# Substitutions in a nanobody against SpoIIID

The target is the sporulation transcriptional regulator SpoIIID from Eubacteriales.

Target sequence: MEKHIHNRVLTICSYILETQATVRQAAGVFGISKSTVHKDLTDRLPSVNKELTCAVKLVLNYNKAECSSRGGKALRQKYIKQEA

Starting nanobody, numbered sequentially: QVQLQESGGGLVQAGGSLRLSCAASGRTDSIKIMGWFRQAPGKEREFVAAIRWSDGSTKYVDSVKGRFTISRDNSKNTVYLEMNSLKPEDTAVYYCGAGVVSWLSSFSENMVQYWGQGTQVTVSS

Predicted structure:
């Protein structure tokens, strides 16, 4: 993954986790298409960190079935602790 | 856009102490976590310690717990690694890393956006 894409993926991830922004809102803030944001979060972020991918999906209400019930509970606990 | 500069490395005997510093400059307002990684000769770079900027929460690799302390100086955008009871296996190049995601428990090499150039720590027996 090119460095500027890696940095963008992490920056978008940080923004969504901190603000609970939608894909549309993130696209507007970063000046890129909704499809690019979606690809960054669904295709590129998993290669960086799968736990962050699940955390972002939980914030966006995307595809919760991909995070197992046990895994989903652990991710929520981690997410809540880091936000606190 | 962010530059990290490590200092404080050197040669020390086993059981000794060193203090590493990492100063961040440039567009530092997005940095949420700063930490230390190390790479021994012939090995992959490994996580050592990290600190979350917002609340000072820390994380350490098990092999350094009780011997190393990470701390910060918010006024200088600087983190420190106090290394005590040093062992020959602590010999490595130590790298400062900074990330923009505040999720400390999963902070790893792939979460680092900015790297320093590294500083050599050599612990002799």
């Amino acid at each position: 993954m090119e460095k500027h894409i890696h940095n963008r993926v992490l920056t978008i991830c940080s923004y969504i986790l901190e603000t609970q922004a939608t894909v549309r809102q993130a696209a507007g803030v970063f000046g890129i298409s909704k499809s690019t944001v979606h690809k960054d979060l669904t295709d590129r972020l998993p290669s960086v960190n799968k736990e962050l991918t699940c955390a972002v999906k939980l914030v966006l209400n995307y595809n919760k079935a991909e995070c197992s019930s046990r895994g989903g509970k652990a991710l929520r606990q981690k997410y809540i602790k880091q936000e606190a | 856009q962010v530059q990290l500069q490590e200092s404080g490395g050197g040669l020390v005997q086993a059981g000794g102490s060193l203090r590493l510093s990492c100063a961040a400059s440039g567009r530092t307002d997005s940095i949420k976590i700063m930490g230390w990684f190390r790479q021994a000769p012939g090995k992959e770079r490994e996580f050592v310690a990290a600190i979350r900027w917002s609340d000072g929460s820390t994380k350490y690799v098990d092999s350094v717990k009780g011997r190393f302390t990470i701390s910060r100086d918010n006024s200088k955008n600087t983190v420190y690694l106090e290394m005590n009871s040093l062992k020959p296996e602590d010999t490595a190049v130590y790298y400062c890393g900074a990330g923009v995601v505040s999720w400390l428990s999963s902070f790893s090499e792939n979460m680092v956006q900015y790297w320093g150039q590294g500083t050599q720590v050599t612990v002799s027996s």

All structures and outcomes here are predictions from a structural model, and none has been verified by experiment.

## Q113Y

Q113Y, in the nanobody's CDR3, is predicted to impair binding. Neither the starting design nor this variant docks reliably, so contacts cannot explain the difference. The starting design remains the template, the best design so far, on which each variant is built.

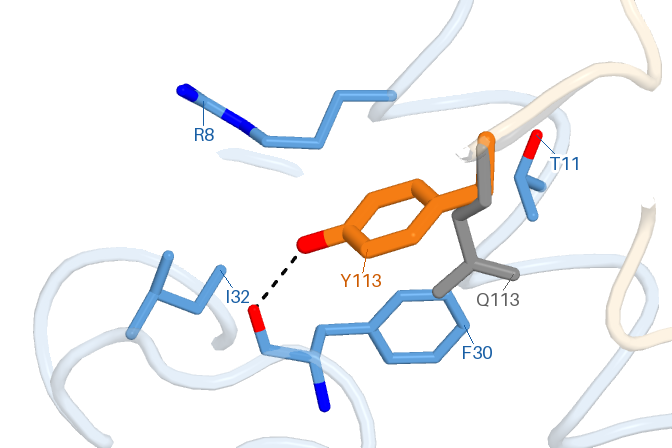
Q113Y near target R8, T11, F30 and I32, with the old binder laid onto the new pose (old side chain gray, new one orange, target residues blue). Throughout, dashed lines are the polar contacts of just the one model drawn; only those that persist from model to model count as bonds in the text.

## W103L

W103L, also in CDR3, is computed to be unfavorable. An aliphatic side chain replaces the large indole, but the binding mode stays uncertain and offers no explanation. The template is unchanged.

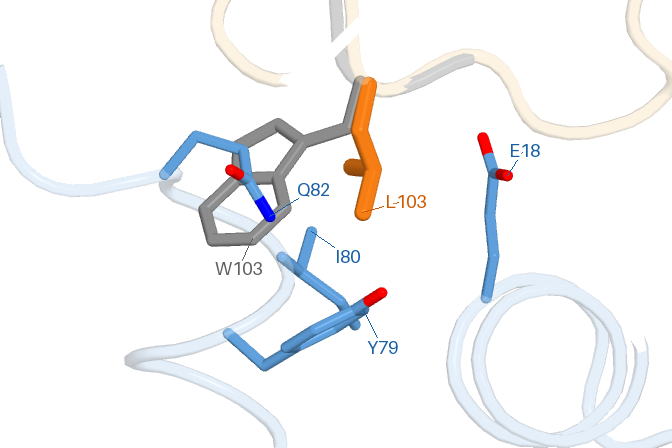
W103L near target E18, Y79, I80 and Q82, with the old binder laid onto the new pose.

## V100I and S102A

Together, the CDR3 substitutions V100I and S102A are predicted to improve binding. The nanobody now settles into a defined pose. I100 lies against target L10, T11 and S14, with a backbone hydrogen bond to S14, while A102 only grazes target E83 and A84. The longer isoleucine may cover the helix surface better, though the two effects cannot be separated. This variant becomes the template.

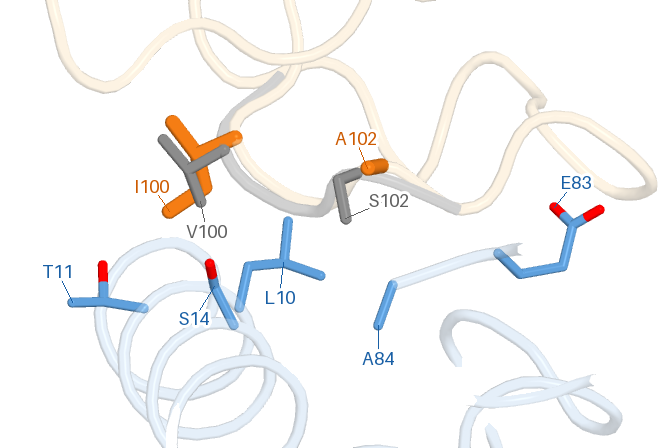
V100I and S102A with target L10, T11, S14, E83 and A84.

## V101Q

V101Q is predicted to be strongly deleterious. The template's V101, in CDR3, nestles against target L10, S14 and L52, whereas the variant has no dependable pose. A longer, polar side chain probably suits this largely hydrophobic site poorly. Valine stays.

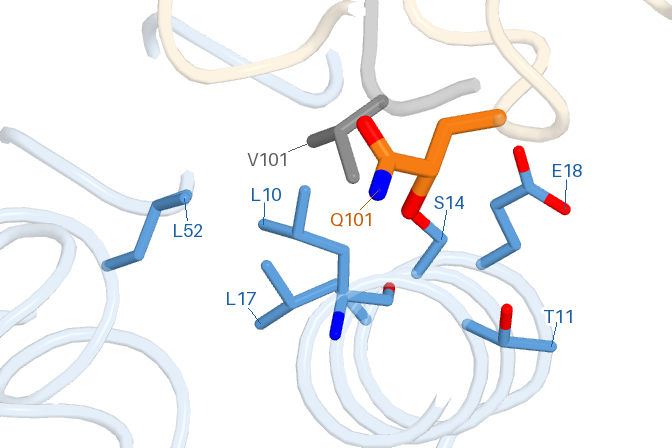
V101Q with target L10, T11, S14, L17, E18 and L52.

## Q113Y with I100 and A102 in place

On the current template, Q113Y gives a better predicted binder. Both glutamine and tyrosine rest against target N7 and L10, but the ring plausibly offers them a broader, less polar face. The same substitution was unfavorable in the starting design, which suggests that its value depends on the loop being seated. Y113 is carried forward.

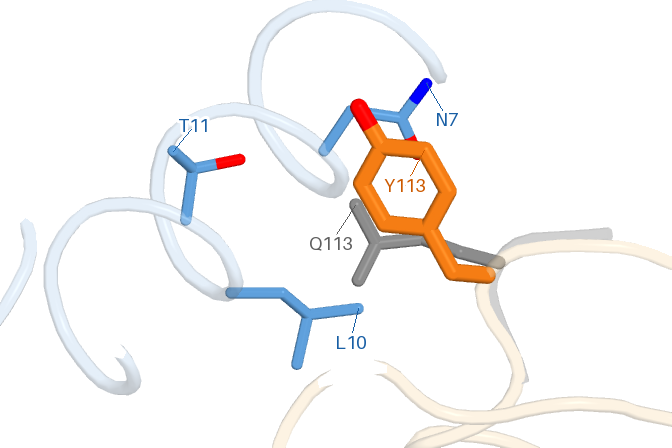
Q113Y with target N7, L10 and T11.

## Y113L

Y113L is computed to be unfavorable. Leucine still touches target N7 but no longer reaches L10. Hydrophobicity alone seems insufficient without the length and flat face of tyrosine, which is retained.

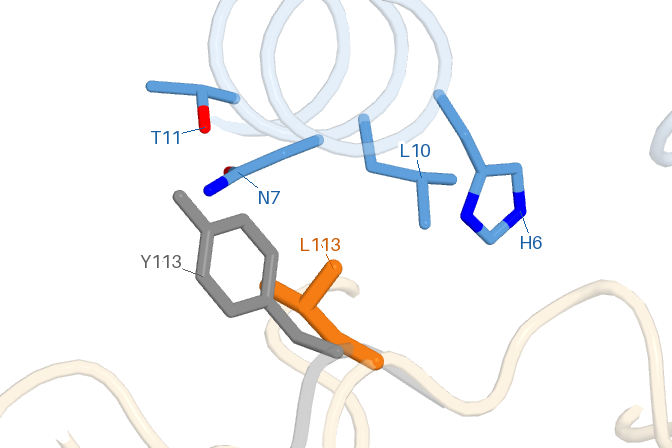
Y113L with target H6, N7, L10 and T11.

## Y113W

Y113W is predicted to impair binding severely. Where tyrosine lay against target N7 and L10, tryptophan leaves the nanobody without a reliable placement. The site may accommodate a single ring but not the wider indole. The template keeps Y113.

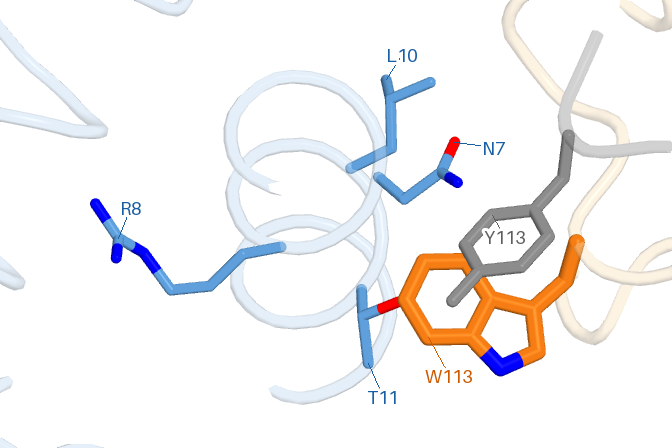
Y113W with target N7, R8, L10 and T11.

## W103M and M111Y

Combining W103M and M111Y in CDR3 yields a much poorer predicted binder. In the template, W103 hydrogen-bonds to target E51 and contacts E51, L52, A55, Y79 and E83, while M111 sits against target N49 and L52. The variant's pose is uncertain. Lost indole surface, crowding by the rigid tyrosine, or both could be responsible, and neither substitution is kept.

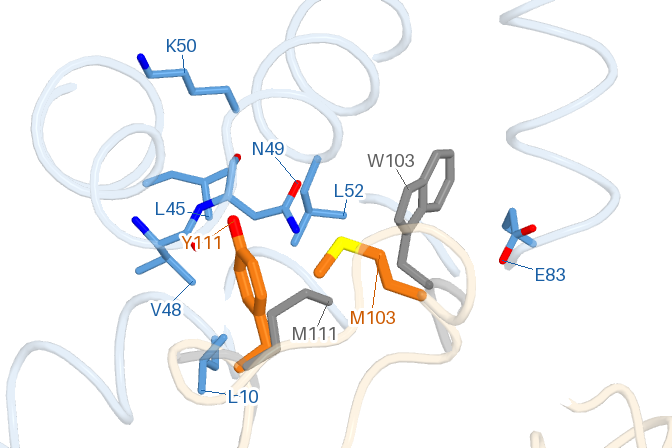
W103M and M111Y near target L10, L45, V48, N49, K50, L52 and E83, with the variant laid onto the earlier design's pose.

## A102S

A102S, which restores the starting residue, is computed to be highly unfavorable. Alanine only brushes target E83 and A84, whereas serine forms a hydrogen bond to E83. The contacts do not explain the decline, and they show that an added hydrogen bond need not improve a design. A102 stays in the template.

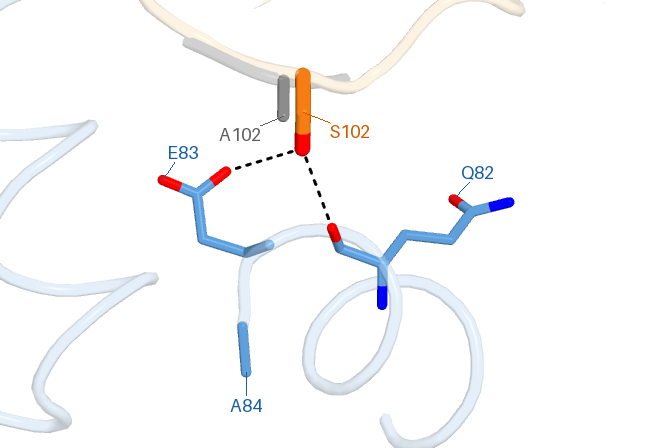
A102S with target Q82, E83 and A84.

## S106W

S106W is predicted to be strongly deleterious. The template's S106, in CDR3, hydrogen-bonds to target N49 and E51, and its backbone also bonds to N49. With tryptophan, no clear pose emerges. The indole removes the hydroxyl and is probably too bulky for such a close polar fit, so serine remains.

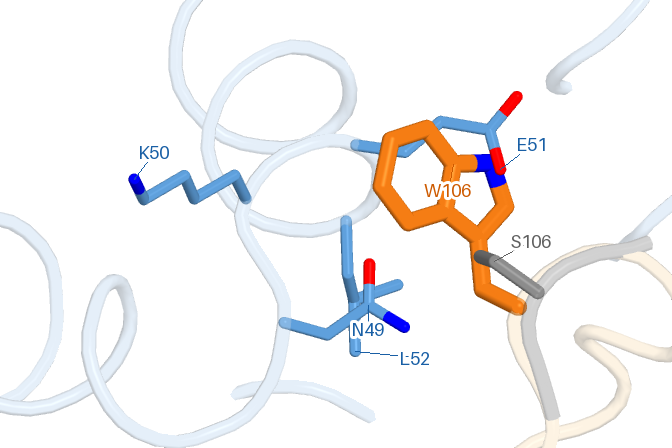
S106W near target N49, K50, E51 and L52, with the variant laid onto the earlier design's pose.

## S105M and N110G

The CDR3 pair S105M and N110G is predicted to impair binding greatly. S105 hydrogen-bonds to target E51, but methionine finds no lasting partner. G110 keeps the backbone hydrogen bond to target H6 while giving up asparagine's contact with V48, and it may also loosen the loop. Either loss could matter, and the template stands.

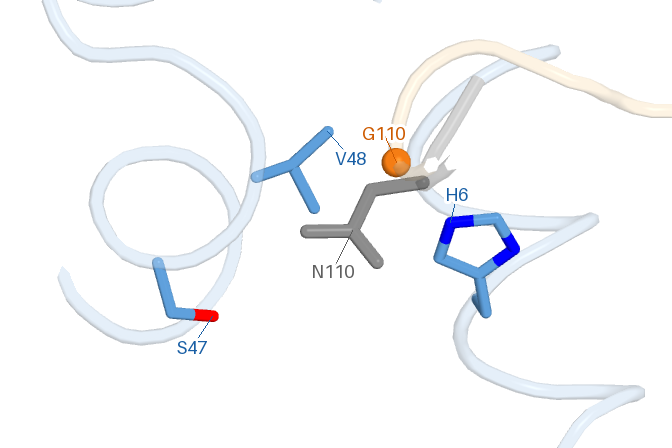
N110G with target H6, S47 and V48.

## L104F and Y113K

With L104F and Y113K, both in CDR3, the nanobody is a far poorer predicted binder. In the template, L104 only skims target E83, while Y113 rests on target N7 and L10. The variant cannot be placed reliably. Trading that ring for a flexible, charged lysine is a plausible cause, but this pair alone cannot establish it. The pair is discarded.

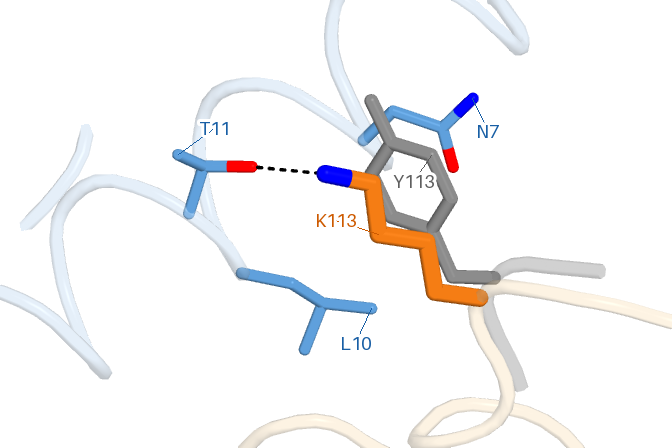
Y113K with target N7, L10 and T11.

## Y113D

Y113D is computed to be very unfavorable. The ring against target N7 and L10 is gone, and the pose becomes uncertain. Aspartate is short and costly to desolvate, likely a poor match for a leucine surface. Y113 is retained.

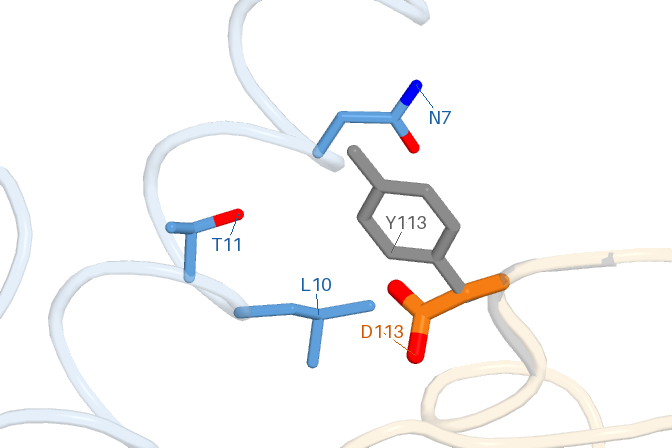
Y113D near target N7, L10 and T11, with the variant laid onto the earlier design's pose.

## L104F

On its own, L104F is predicted to be beneficial. Leucine's glancing contact with target E83 gives way to a hydrogen bond from the backbone of F104, although the binder's W103 loses its bond to target E51. Since the new bond involves the backbone, the ring may act by adjusting the loop's shape. The result also points to lysine as the likely problem in the earlier pairing with Y113K. F104 joins the template.

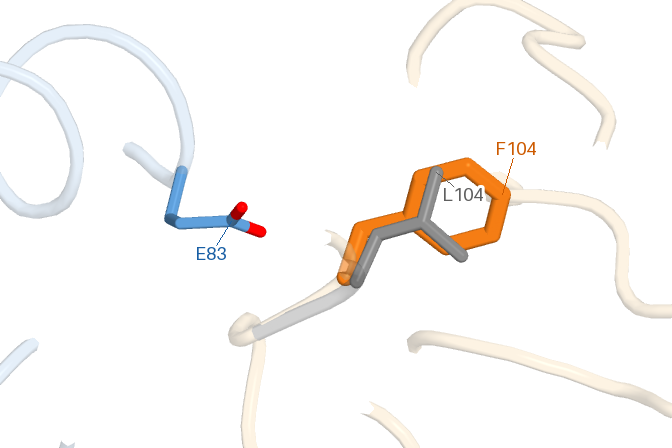
L104F with target E83.

## V101Y

V101Y is predicted to impair binding sharply. In this template, V101 fits among target L10, C13, S14 and L52, and tyrosine leaves no dependable pose. Together with V101Q, this suggests a snug site that favors a small, nonpolar side chain. Valine is kept.

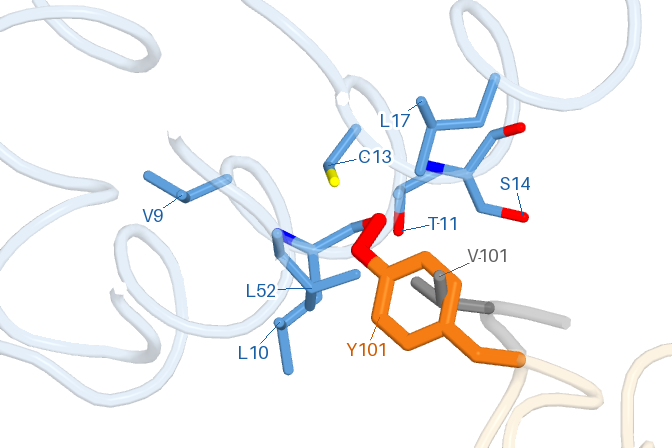
V101Y with target V9, L10, T11, C13, S14, L17 and L52.

## A102S and W103I

A102S with W103I makes a better predicted binder. S102 now lies against target Y79, where alanine only grazed E83. I103 keeps tryptophan's contacts with target E51 and L52 but not those with A55, Y79 and E83.

The surrounding interface shifts too. The binder's I100 gains contact with target S14, and the S106 backbone bonds to target E51. Meanwhile, V101 leaves target L10, the F104 and S105 backbones release target E83, and CDR2's R52 approaches the like-charged target K78.

A102S alone was strongly unfavorable on an earlier template, so the smaller residue at 103 may let serine and the loop settle differently. Neither substitution can be credited separately, and both are carried forward.

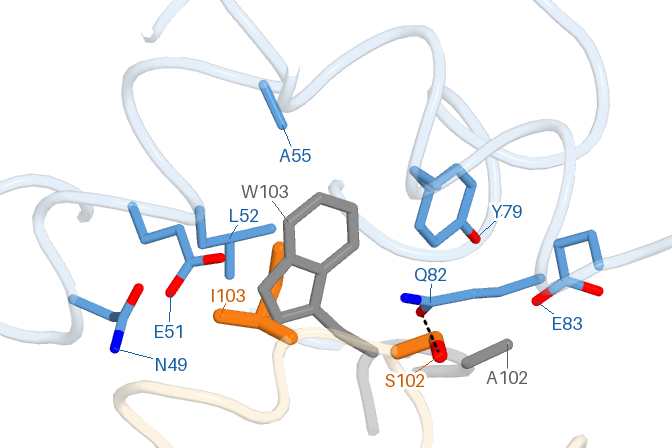
A102S and W103I with target N49, E51, L52, A55, Y79, Q82 and E83.

## N110S

N110S is predicted to be neutral. Serine preserves the backbone hydrogen bond to target H6 and the contact with V48, and adds a hydrogen bond to the V48 backbone. Elsewhere, the binder's R52 moves away from target K78, and S102 loses touch with target Y79. These gains and losses may cancel, and the template keeps N110.

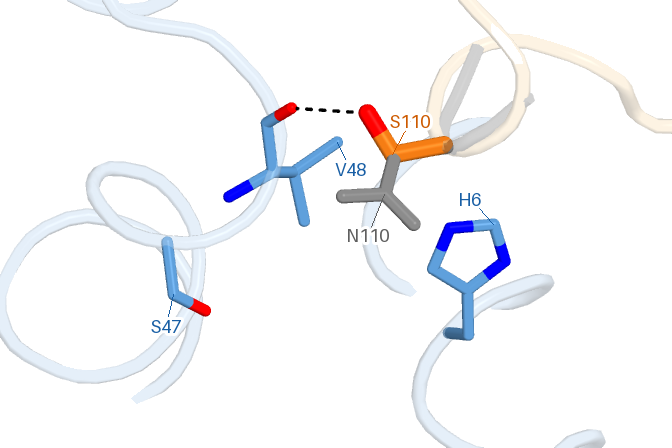
N110S with target H6, S47 and V48.

## I103F and E109R

The CDR3 substitutions I103F and E109R are together computed to be unfavorable. F103 extends beyond target E51 and L52 to A55 and E83, while neither residue at 109 engages the target steadily. The binder's V101 regains target L10, and R52 moves away from target K78. However, the S106 backbone loses its hydrogen bond to target E51, and Y113 loses one to target T11. The larger ring may displace the loop, or the charge reversal may act indirectly. Neither is adopted.

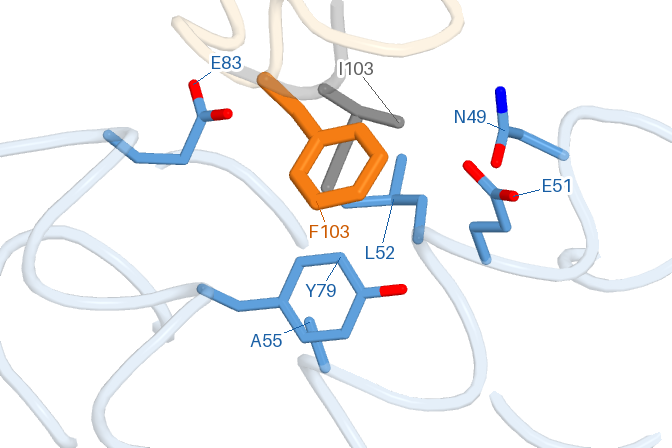
I103F with target N49, E51, L52, A55, Y79 and E83.

## The final design

The best design is the template reached with A102S and W103I. It differs from the start by V100I, W103I, L104F and Q113Y, with position 102 back at serine. It is a far better predicted binder than the starting nanobody, and its interface is modelled with confidence.

Final sequence: QVQLQESGGGLVQAGGSLRLSCAASGRTDSIKIMGWFRQAPGKEREFVAAIRWSDGSTKYVDSVKGRFTISRDNSKNTVYLEMNSLKPEDTAVYYCGAGIVSIFSSFSENMVYYWGQGTQVTVSS

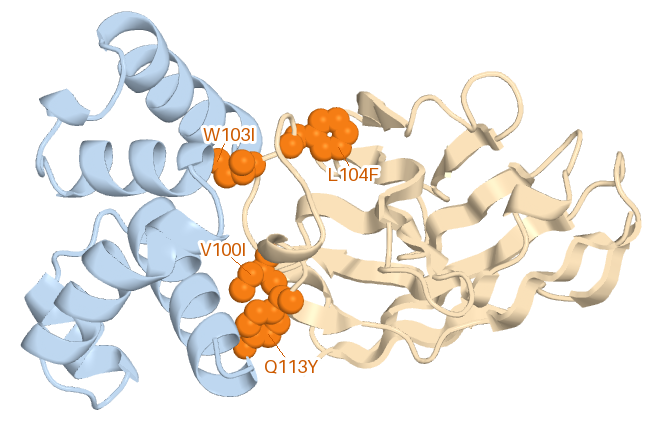
The final complex, with the target pale blue, the binder pale orange and the side chains that differ from the start as orange spheres.

## What the predictions favor against SpoIIID

CDR3 carries most of the interface. The predictions favor aliphatic binder residues over target L10, S14 and L52: isoleucine at 100 and compact valine at 101. Alongside them, I103 and M111 also contact target L52. At 113 they favor tyrosine, which covers target N7 and L10 and hydrogen-bonds to T11.

The polar contacts appear to suit small side chains. The binder's S106 bonds to target N49 and E51, and either asparagine or serine at 110 touches target V48 while its backbone bonds to H6. Outside CDR3, K32 in CDR1 forms salt bridges with target E18 and E83, although it was never varied.

Binder positions 102 to 104 are best judged together. Serine at 102 is favored in the company of I103 and F104, even though F104 makes no steady target contact in the final design.

The predictions argue against larger side chains such as glutamine or tyrosine at 101, tryptophan at 106, and leucine, tryptophan or a charged residue at 113. They also caution against counting on an extra hydrogen bond or broader contact without checking what the rest of the loop gives up.